User: The target is CitT, a transcriptional regulatory protein from Arthrobacter sp. Hiyo1, possibly one domain of it: MMRTLVVDDDFRVAGIHAARVARVDGFECVGQVYTAAAAREAIERLNPDLLLLDVHLPDEDGIAMLRSLQAAGTDVDCIVITAAQDLATVKSAMTSGAVYYMVKPFSFDRLRTQLEAYRNWRQELDSASTADQATIDSLYNARSAGVRPAAPAPRLQPTMQKAYDAVRAAGGSHQRR

The starting minibinder has 76 residues: MSSKSEKLRKILEELIKEFFKVLKERARKNGGKLSSKSILREIGRFLFFLFQFLADMEAAANDDDDDDDDDDDDYA

The two are predicted to dock like this:
């Protein structure tokens, strides 16, 4: 059960998001708040798994709030809600630690699809986090490389390793590993 | 290679660059100590972000078919 906190300065919009979240299997809405200050209090009190966070809040930029939560090590995931979809916004959402972003306005079906993708990813991540390194290598190289569960996520492990090696190997033009 | 493919490639390179900048900053802040578990979590989150972004970019490339959103509930 993904316990979700809605953070949106518009009371009516927050209520719509809360009702929609509650209709998605595996999700519950644990609160609605309308400012960054209230969000910080609710996060400490409720320990939500997920935020639906509007960027434009009356007291603090939502991205700035998320960055401060990340810097403090607060263990919460976030989907950012924004009116803008330019590259600067995408980079800000990514670098602030959001798992993704959604451009408003969006339909219930769009929200449901995003929440289901997040739930599936979270389940895969939790399984990998509880496995030791040998188990991770087995999923990564041996039997799992060509075999995927029925989940919609593609094979992530080889791409994840390749992306890490390619950028991490700063001085090397061609990685030998 | 098309102009759209080159633009997408440059955006992806930018996002990857920014991601590793974030990882370096976190390692610097923690005195160079990032556990394998923490690294895998950050990479997993980034790949999830990237795959969702690629899916949206593909839909935007086909945006001449916006009539597929006739069920859009922009709320009355």
């Amino acid at each position: 059960m993904m316990r979700t906190l809605v953070v949106d300065d518009d009371f009516r919009v927050a209520g719509i998001h809360a009702a929609r979240v509650a209709r998605v299997d595996g999700f519950e809405c644990v609160g609605q708040v309308y400012t960054a200050a209230a969000a910080r209090e609710a996060i400490e009190r409720l320990n939500p798994d997920l935020l639906l966070l509007d960027v434009h809040l009356p007291d603090e930029d939502g991205i700035a709030m998320l960055r401060s939560l990340q810097a403090a090590g607060t263990d919460v995931d976030c989907i950012v809600i924004t009116a803008a979809q330019d590259l600067a916004t995408v980079k800000s959402a990514m670098t602030s630690g959001a798992v993704y972003y959604m451009v408003k306005p969006f339909s219930f079906d769009r929200l449901r699809t995003q929440l289901e993708a997040y739930r599936n990813w979270r389940q895969e991540l939790d399984s990998a986090s509880t496995a030791d390194q040998a188990t991770i290598d087995s999923l990564y190289n041996a039997r799992s490389a060509g075999v995927r569960p029925a989940a919609p996520a593609p094979r992530l492990q080889p791409t994840m390793q390749k992306a890490y090696d390619a950028v991490r190997a700063a001085g090397g033009s061609h990685q030998r590993r | 290679m098309s102009s759209k493919s080159e633009k997408l490639r440059k955006i992806l390179e930018e996002l990857i660059k920014e991601f590793f900048k974030v990882l370096k900053e976190r390692a610097r802040k923690n005195g160079g100590k990032l556990s394998s578990k923490s690294i895998l979590r950050e990479i997993g989150r980034f790949l999830f972000f990237l795959f969702q972004f690629l899916a949206d970019m593909e839909a935007a490339a086909n945006d001449d078919d916006d009539d597929d959103d006739d069920d859009d509930d922009d709320y009355a």

What is the site like?

Advisor: Two binder helices meet a mostly helical target surface, with hydrophobic V90, M94, Y100 and W121 flanked by charged K91 and R110. All structures and binding outcomes here are computed predictions, not measurements.

User: Quick check on L15->F + S36->N + F49->L + D74->S: predicted gain, loss, or wash?

Advisor: A large loss, so the start remains the running best. Binder F49 originally nestles among target V90, A93, M94, Y100 and Y101, a space leucine may underfill. The variant cannot be placed reliably, leaving the cause uncertain.

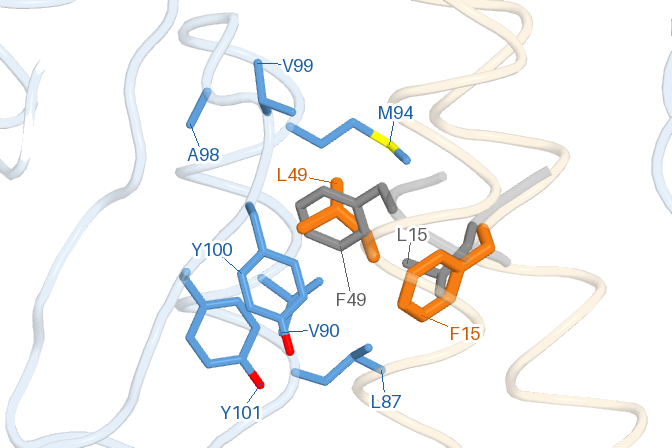
Binder F49->L and L15->F near target V90, M94 and Y100, with old side chains gray, new ones orange and target residues blue. Only one of the repeated predictions is pictured each time, with dashes for its possible hydrogen bonds; the description keeps to bonds found in a majority of the models.

User: Is the F51->K variant predicted to hold the target more tightly?

Advisor: Seemingly yes, and it becomes the running best. Phenylalanine rests against target P154, whereas lysine finds no lasting partner and the binder repositions. This spot may suit a polar side chain, but the contacts don't explain the gain.

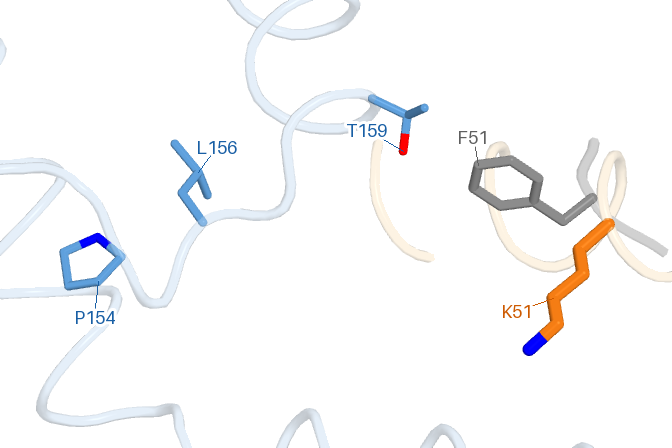
Binder F51->K near target P154, L156 and T159.

User: State whether K24->R is computed to be favourable or unfavourable for binding.

Advisor: Neither; it looks neutral, and K24 stays. The substitution preserves a positive charge where neither side chain consistently reaches the target.

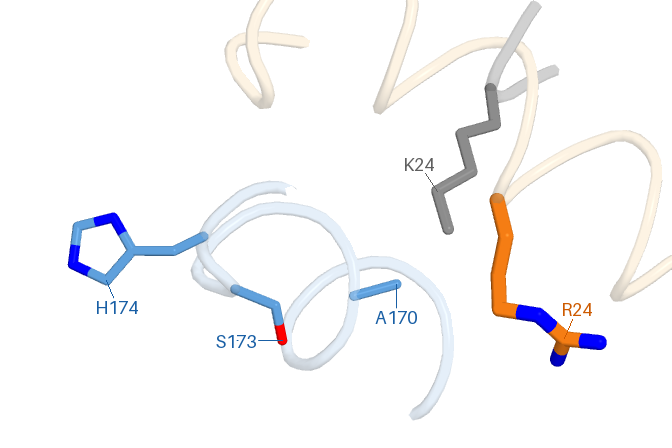
Binder K24->R with target A170, S173 and H174.

User: Would you expect L23->W + F49->W + Q52->W + D56->A to help engagement?

Advisor: No, it should hinder it greatly, and no dependable pose emerges. Alanine cannot make binder D56's hydrogen bond to target Y100 or salt bridge to target R110, and the tryptophans may crowd surfaces already in contact. Their separate effects are unknown.

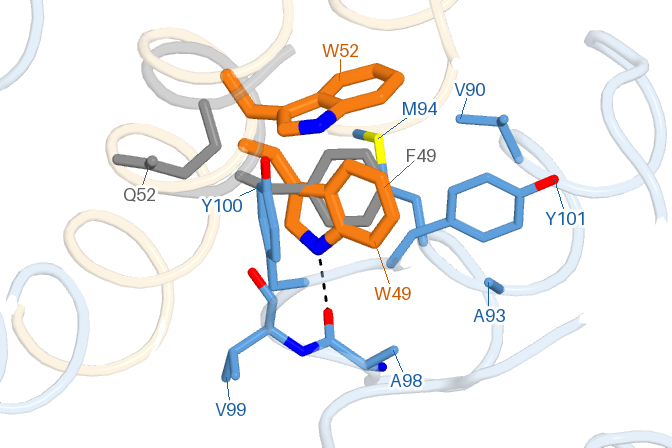
Binder F49->W and Q52->W near target M94, Y100 and Y101.

User: E14->K + K37->E + F48->W: gain, loss, or wash?

Advisor: A large predicted loss. Reversing binder E14's charge removes its salt bridge to target K91, while position 37 gives up only a glancing contact. Binder W48 meets the same target residues as F48, namely V99, A117, Y118 and W121, though its bulk may fit less well.

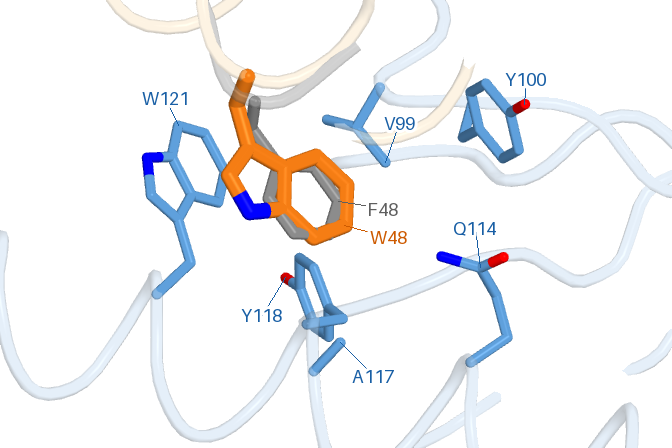
Binder F48->W among target V99, A117, Y118 and W121.

User: Does E18->D + S36->N + F48->W tighten the modelled grip?

Advisor: Seemingly not; it loosens. Binder D18 gains a salt bridge to target K91, and binder N36 hydrogen-bonds to target Y164 and R168, so the contacts don't account for the decline. Both variants with W48 lose, which casts suspicion on it without isolating it.

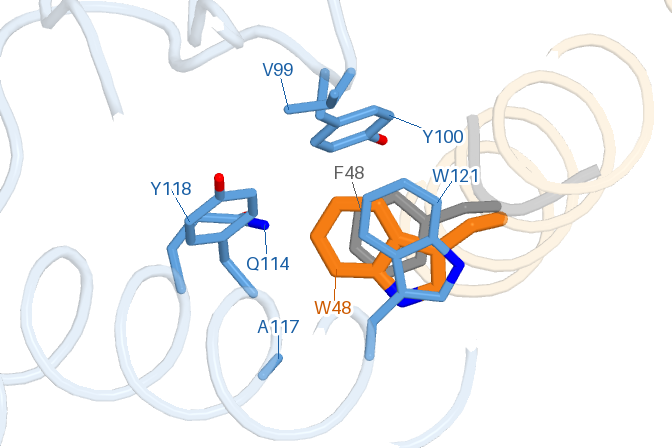
Binder F48->W beside target Q114, Y118 and W121.

User: Is K24->T + I39->L + R45->S favourable or unfavourable?

Advisor: Unfavourable, by prediction. Binder R45 forms a salt bridge with target D77 and a hydrogen bond to the target G97 backbone; the much shorter serine just lies against target W121. Binder position 39 also loses target Y164 and V167, so either substitution could contribute.

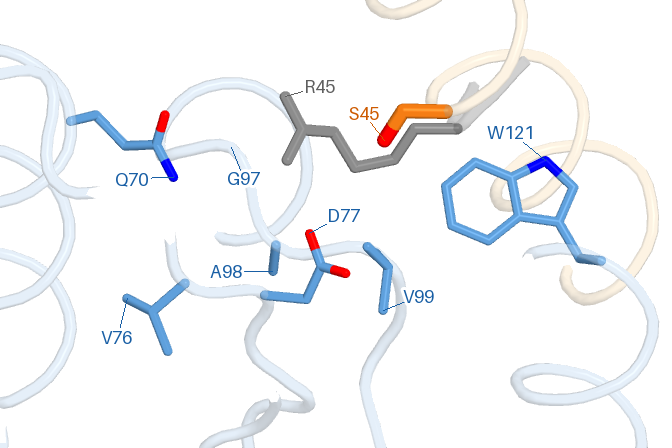
Binder R45->S near target D77, G97 and W121.

User: Would you expect L15->F + F53->Y + A76->V to help?

Advisor: Yes, it should, and all three join K51 in the running best. Binder F15 keeps leucine's contacts with target V90 and M94 and adds L87 and K91, plausibly covering that patch better. Binder Y53 retains the backbone hydrogen bond to target Y100 and adds packing against Y101; binder V76 has no stable partner here. None earns sole credit, but F15 now seems an unlikely cause of the first variant's loss.

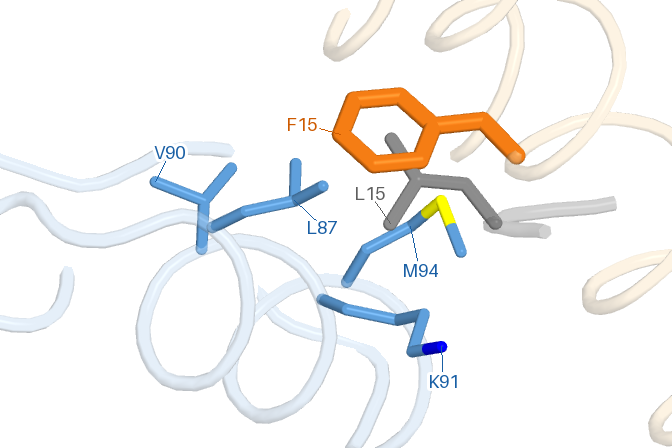
Binder L15->F near target L87, V90, K91 and M94.

User: Quick check on M1->S + S5->E + E18->D + L40->K: gain, loss, or wash?

Advisor: A predicted gain, and all four carry forward. Binder K40 keeps leucine's contact with target I136, adds Y140 and forms a salt bridge with D137. Lysine's hydrocarbon stem and charged tip seem suited to this mixed surface. Binder D18 pairs with target K91, while positions 1 and 5 stay free. The binder also resettles, bringing its I43 against target I136 and Y140, so the benefit may be shared.

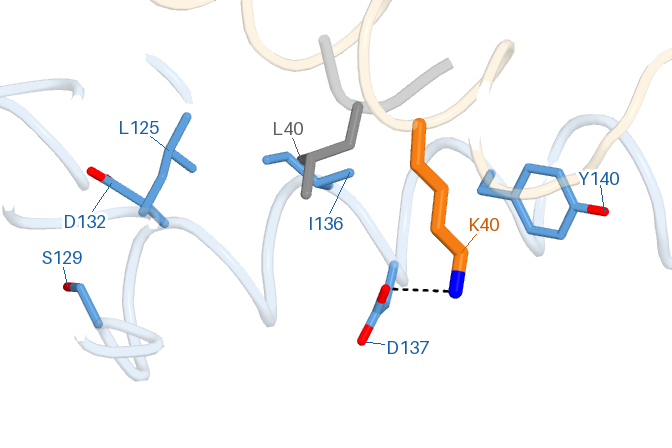
Binder L40->K near target I136, D137 and Y140.

User: On this background, is K24->R predicted to hold on more tightly?

Advisor: Seemingly not; the grip stays similar, and K24 remains. Again neither side chain engages the target. A salt bridge appears between binder E5 and target R168 without evident benefit.

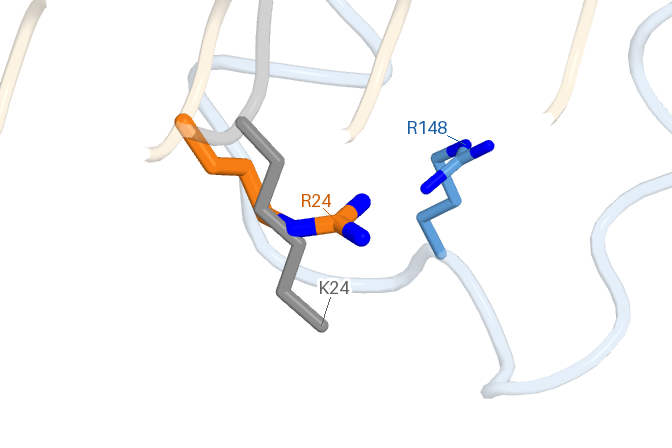
Binder K24->R with target R148.

User: State whether E13->M + E14->F + F48->R + Y53->I is favourable or unfavourable.

Advisor: Strongly unfavourable in the prediction, with no trustworthy placement. Arginine would put a charge into binder F48's hydrophobic pocket, which is probably costly. The variant also removes the binder glutamate paired with target K91 and the ring resting on target V90.

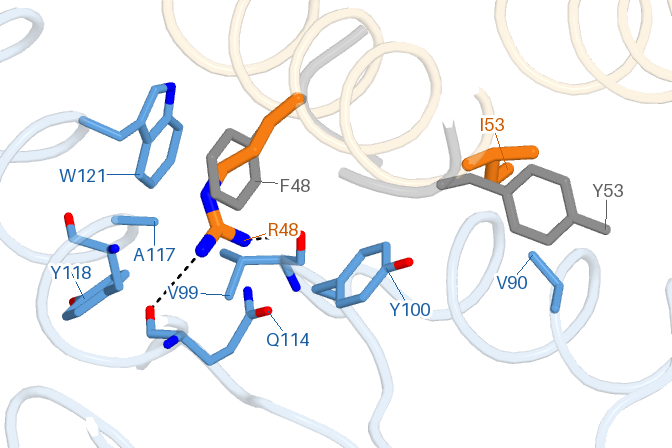
Binder F48->R and Y53->I near target V90, Y100 and W121.

User: Would you expect F19->L + F20->L + D72->S + V76->I to help engagement?

Advisor: No, it should hinder it badly. In the running best, binder V76 now touches target I16 and shares a backbone hydrogen bond with target F106; isoleucine keeps neither. Binder position 20 moves from target T159 to Y140, which binder S36 and K40 relinquish. Shrinking the first helix's aromatics may disturb neighbouring packing.

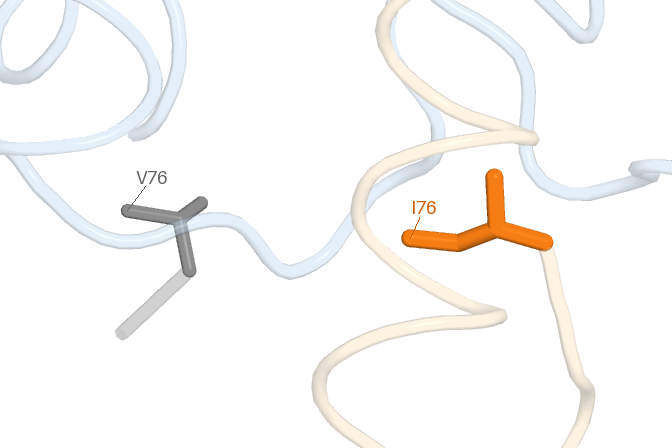
Binder V76->I, with the old binder overlaid on the new pose.

User: I11->L + E14->Y + R41->E + K51->H: gain, loss, or wash?

Advisor: A large computed loss. Binder Y14 still touches target K91 but cannot form the salt bridge. Binder E41 trades arginine's bridges to target D75 and D77 for one to R122, and sits near the like-charged target D126. As the pose changes, binder F15 leaves target L87, V90 and K91. Poorer charge matching and packing may both matter.

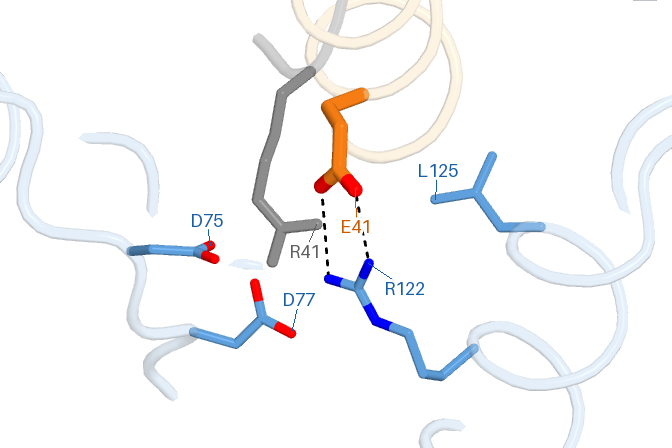
Binder R41->E near target D75, D77 and R122.

User: Does L12->Y + I39->F + K51->W hold the target more tightly?

Advisor: Seemingly not; its predicted grip loosens. Binder position 12 loses target Y164, position 39 swaps target Y140 and R143 for V167, and binder W51 reaches target A153. The larger rings may force the accompanying shift, which separates binder K40 from target D137.

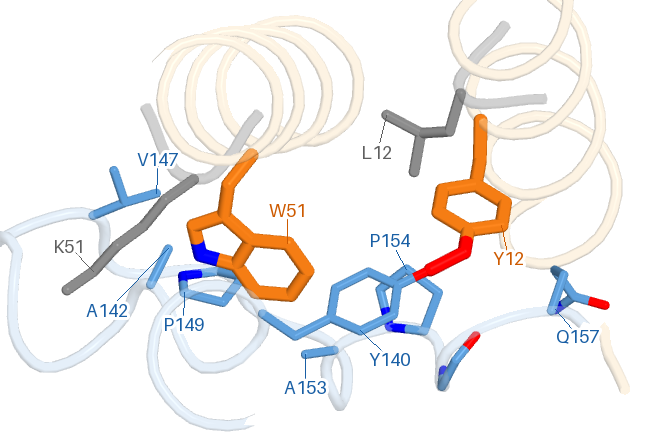
Binder K51->W and L12->Y with target Y140, A153 and R155.

User: Is Y75->L favourable or unfavourable?

Advisor: Neither; it is predicted to be neutral, and Y75 stays. Leucine gives up tyrosine's contact with target P105, suggesting that this tail contact contributes little.

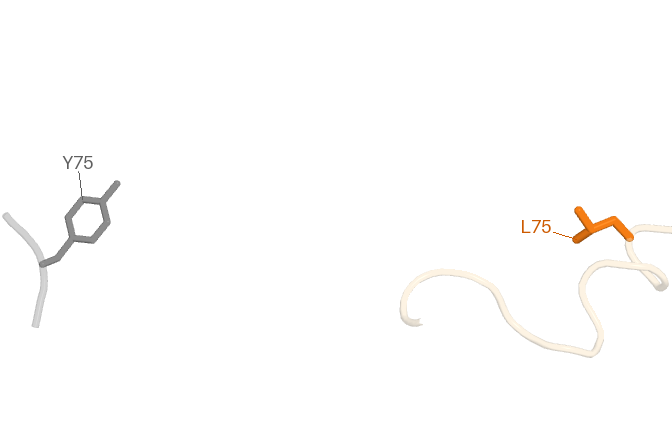
Binder Y75->L, with the old binder overlaid on the new pose.

User: Would you expect L12->R + F19->N + R45->L to help?

Advisor: No, it should hinder engagement severely. Binder L45 still lies against target V99 and W121 but lacks arginine's polar links to target Q70, D77 and G97. Together with the serine variant, this suggests the charged tip matters. However, binder R12 also loses target Y164, and N19 removes a hydrophobic ring, so the cause isn't isolated.

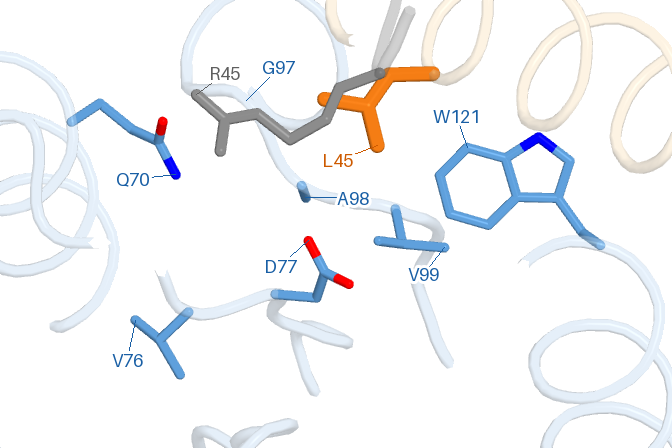
Binder R45->L near target Q70, D77, V99 and W121.

User: Which design comes out best overall?

Advisor: The one carrying M1->S + S5->E + L15->F + E18->D + L40->K + F51->K + F53->Y + A76->V, predicted to bind far better than the start: SSSKEEKLRKILEEFIKDFFKVLKERARKNGGKLSSKSIKREIGRFLFFLKQYLADMEAAANDDDDDDDDDDDDYV

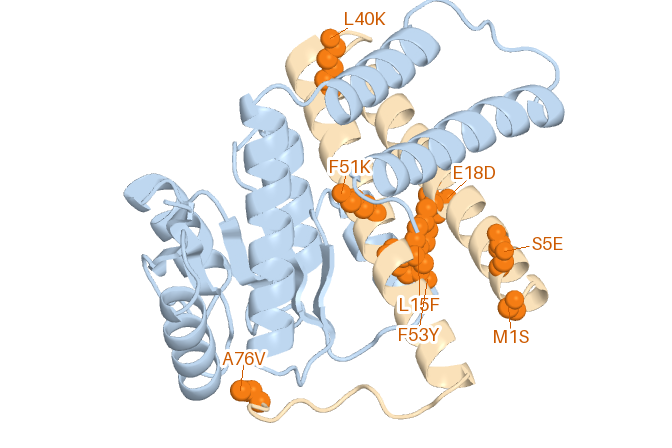
The final complex, with the target pale blue, the binder pale orange and side chains differing from the start as orange spheres.

User: What does this target want from a binder?

Advisor: The predictions favour an aromatic core: binder F15 and F49 against target V90 and M94, binder F48 against target Y118 and W121, and binder Y53 beside target Y100. Around it they favour complementary charges, pairing binder E14 and D18 with target K91, binder D56 with target R110, binder R41 and R45 with target D77, and binder K40 with target D137. Binder position 51 does better with lysine than phenylalanine.

They argue against resizing binder F48 or F49, charging that core, removing those salt bridges, or putting bulky rings at binder positions 12 and 39. Most of these lessons come from grouped substitutions, so the individual preferences remain inferences.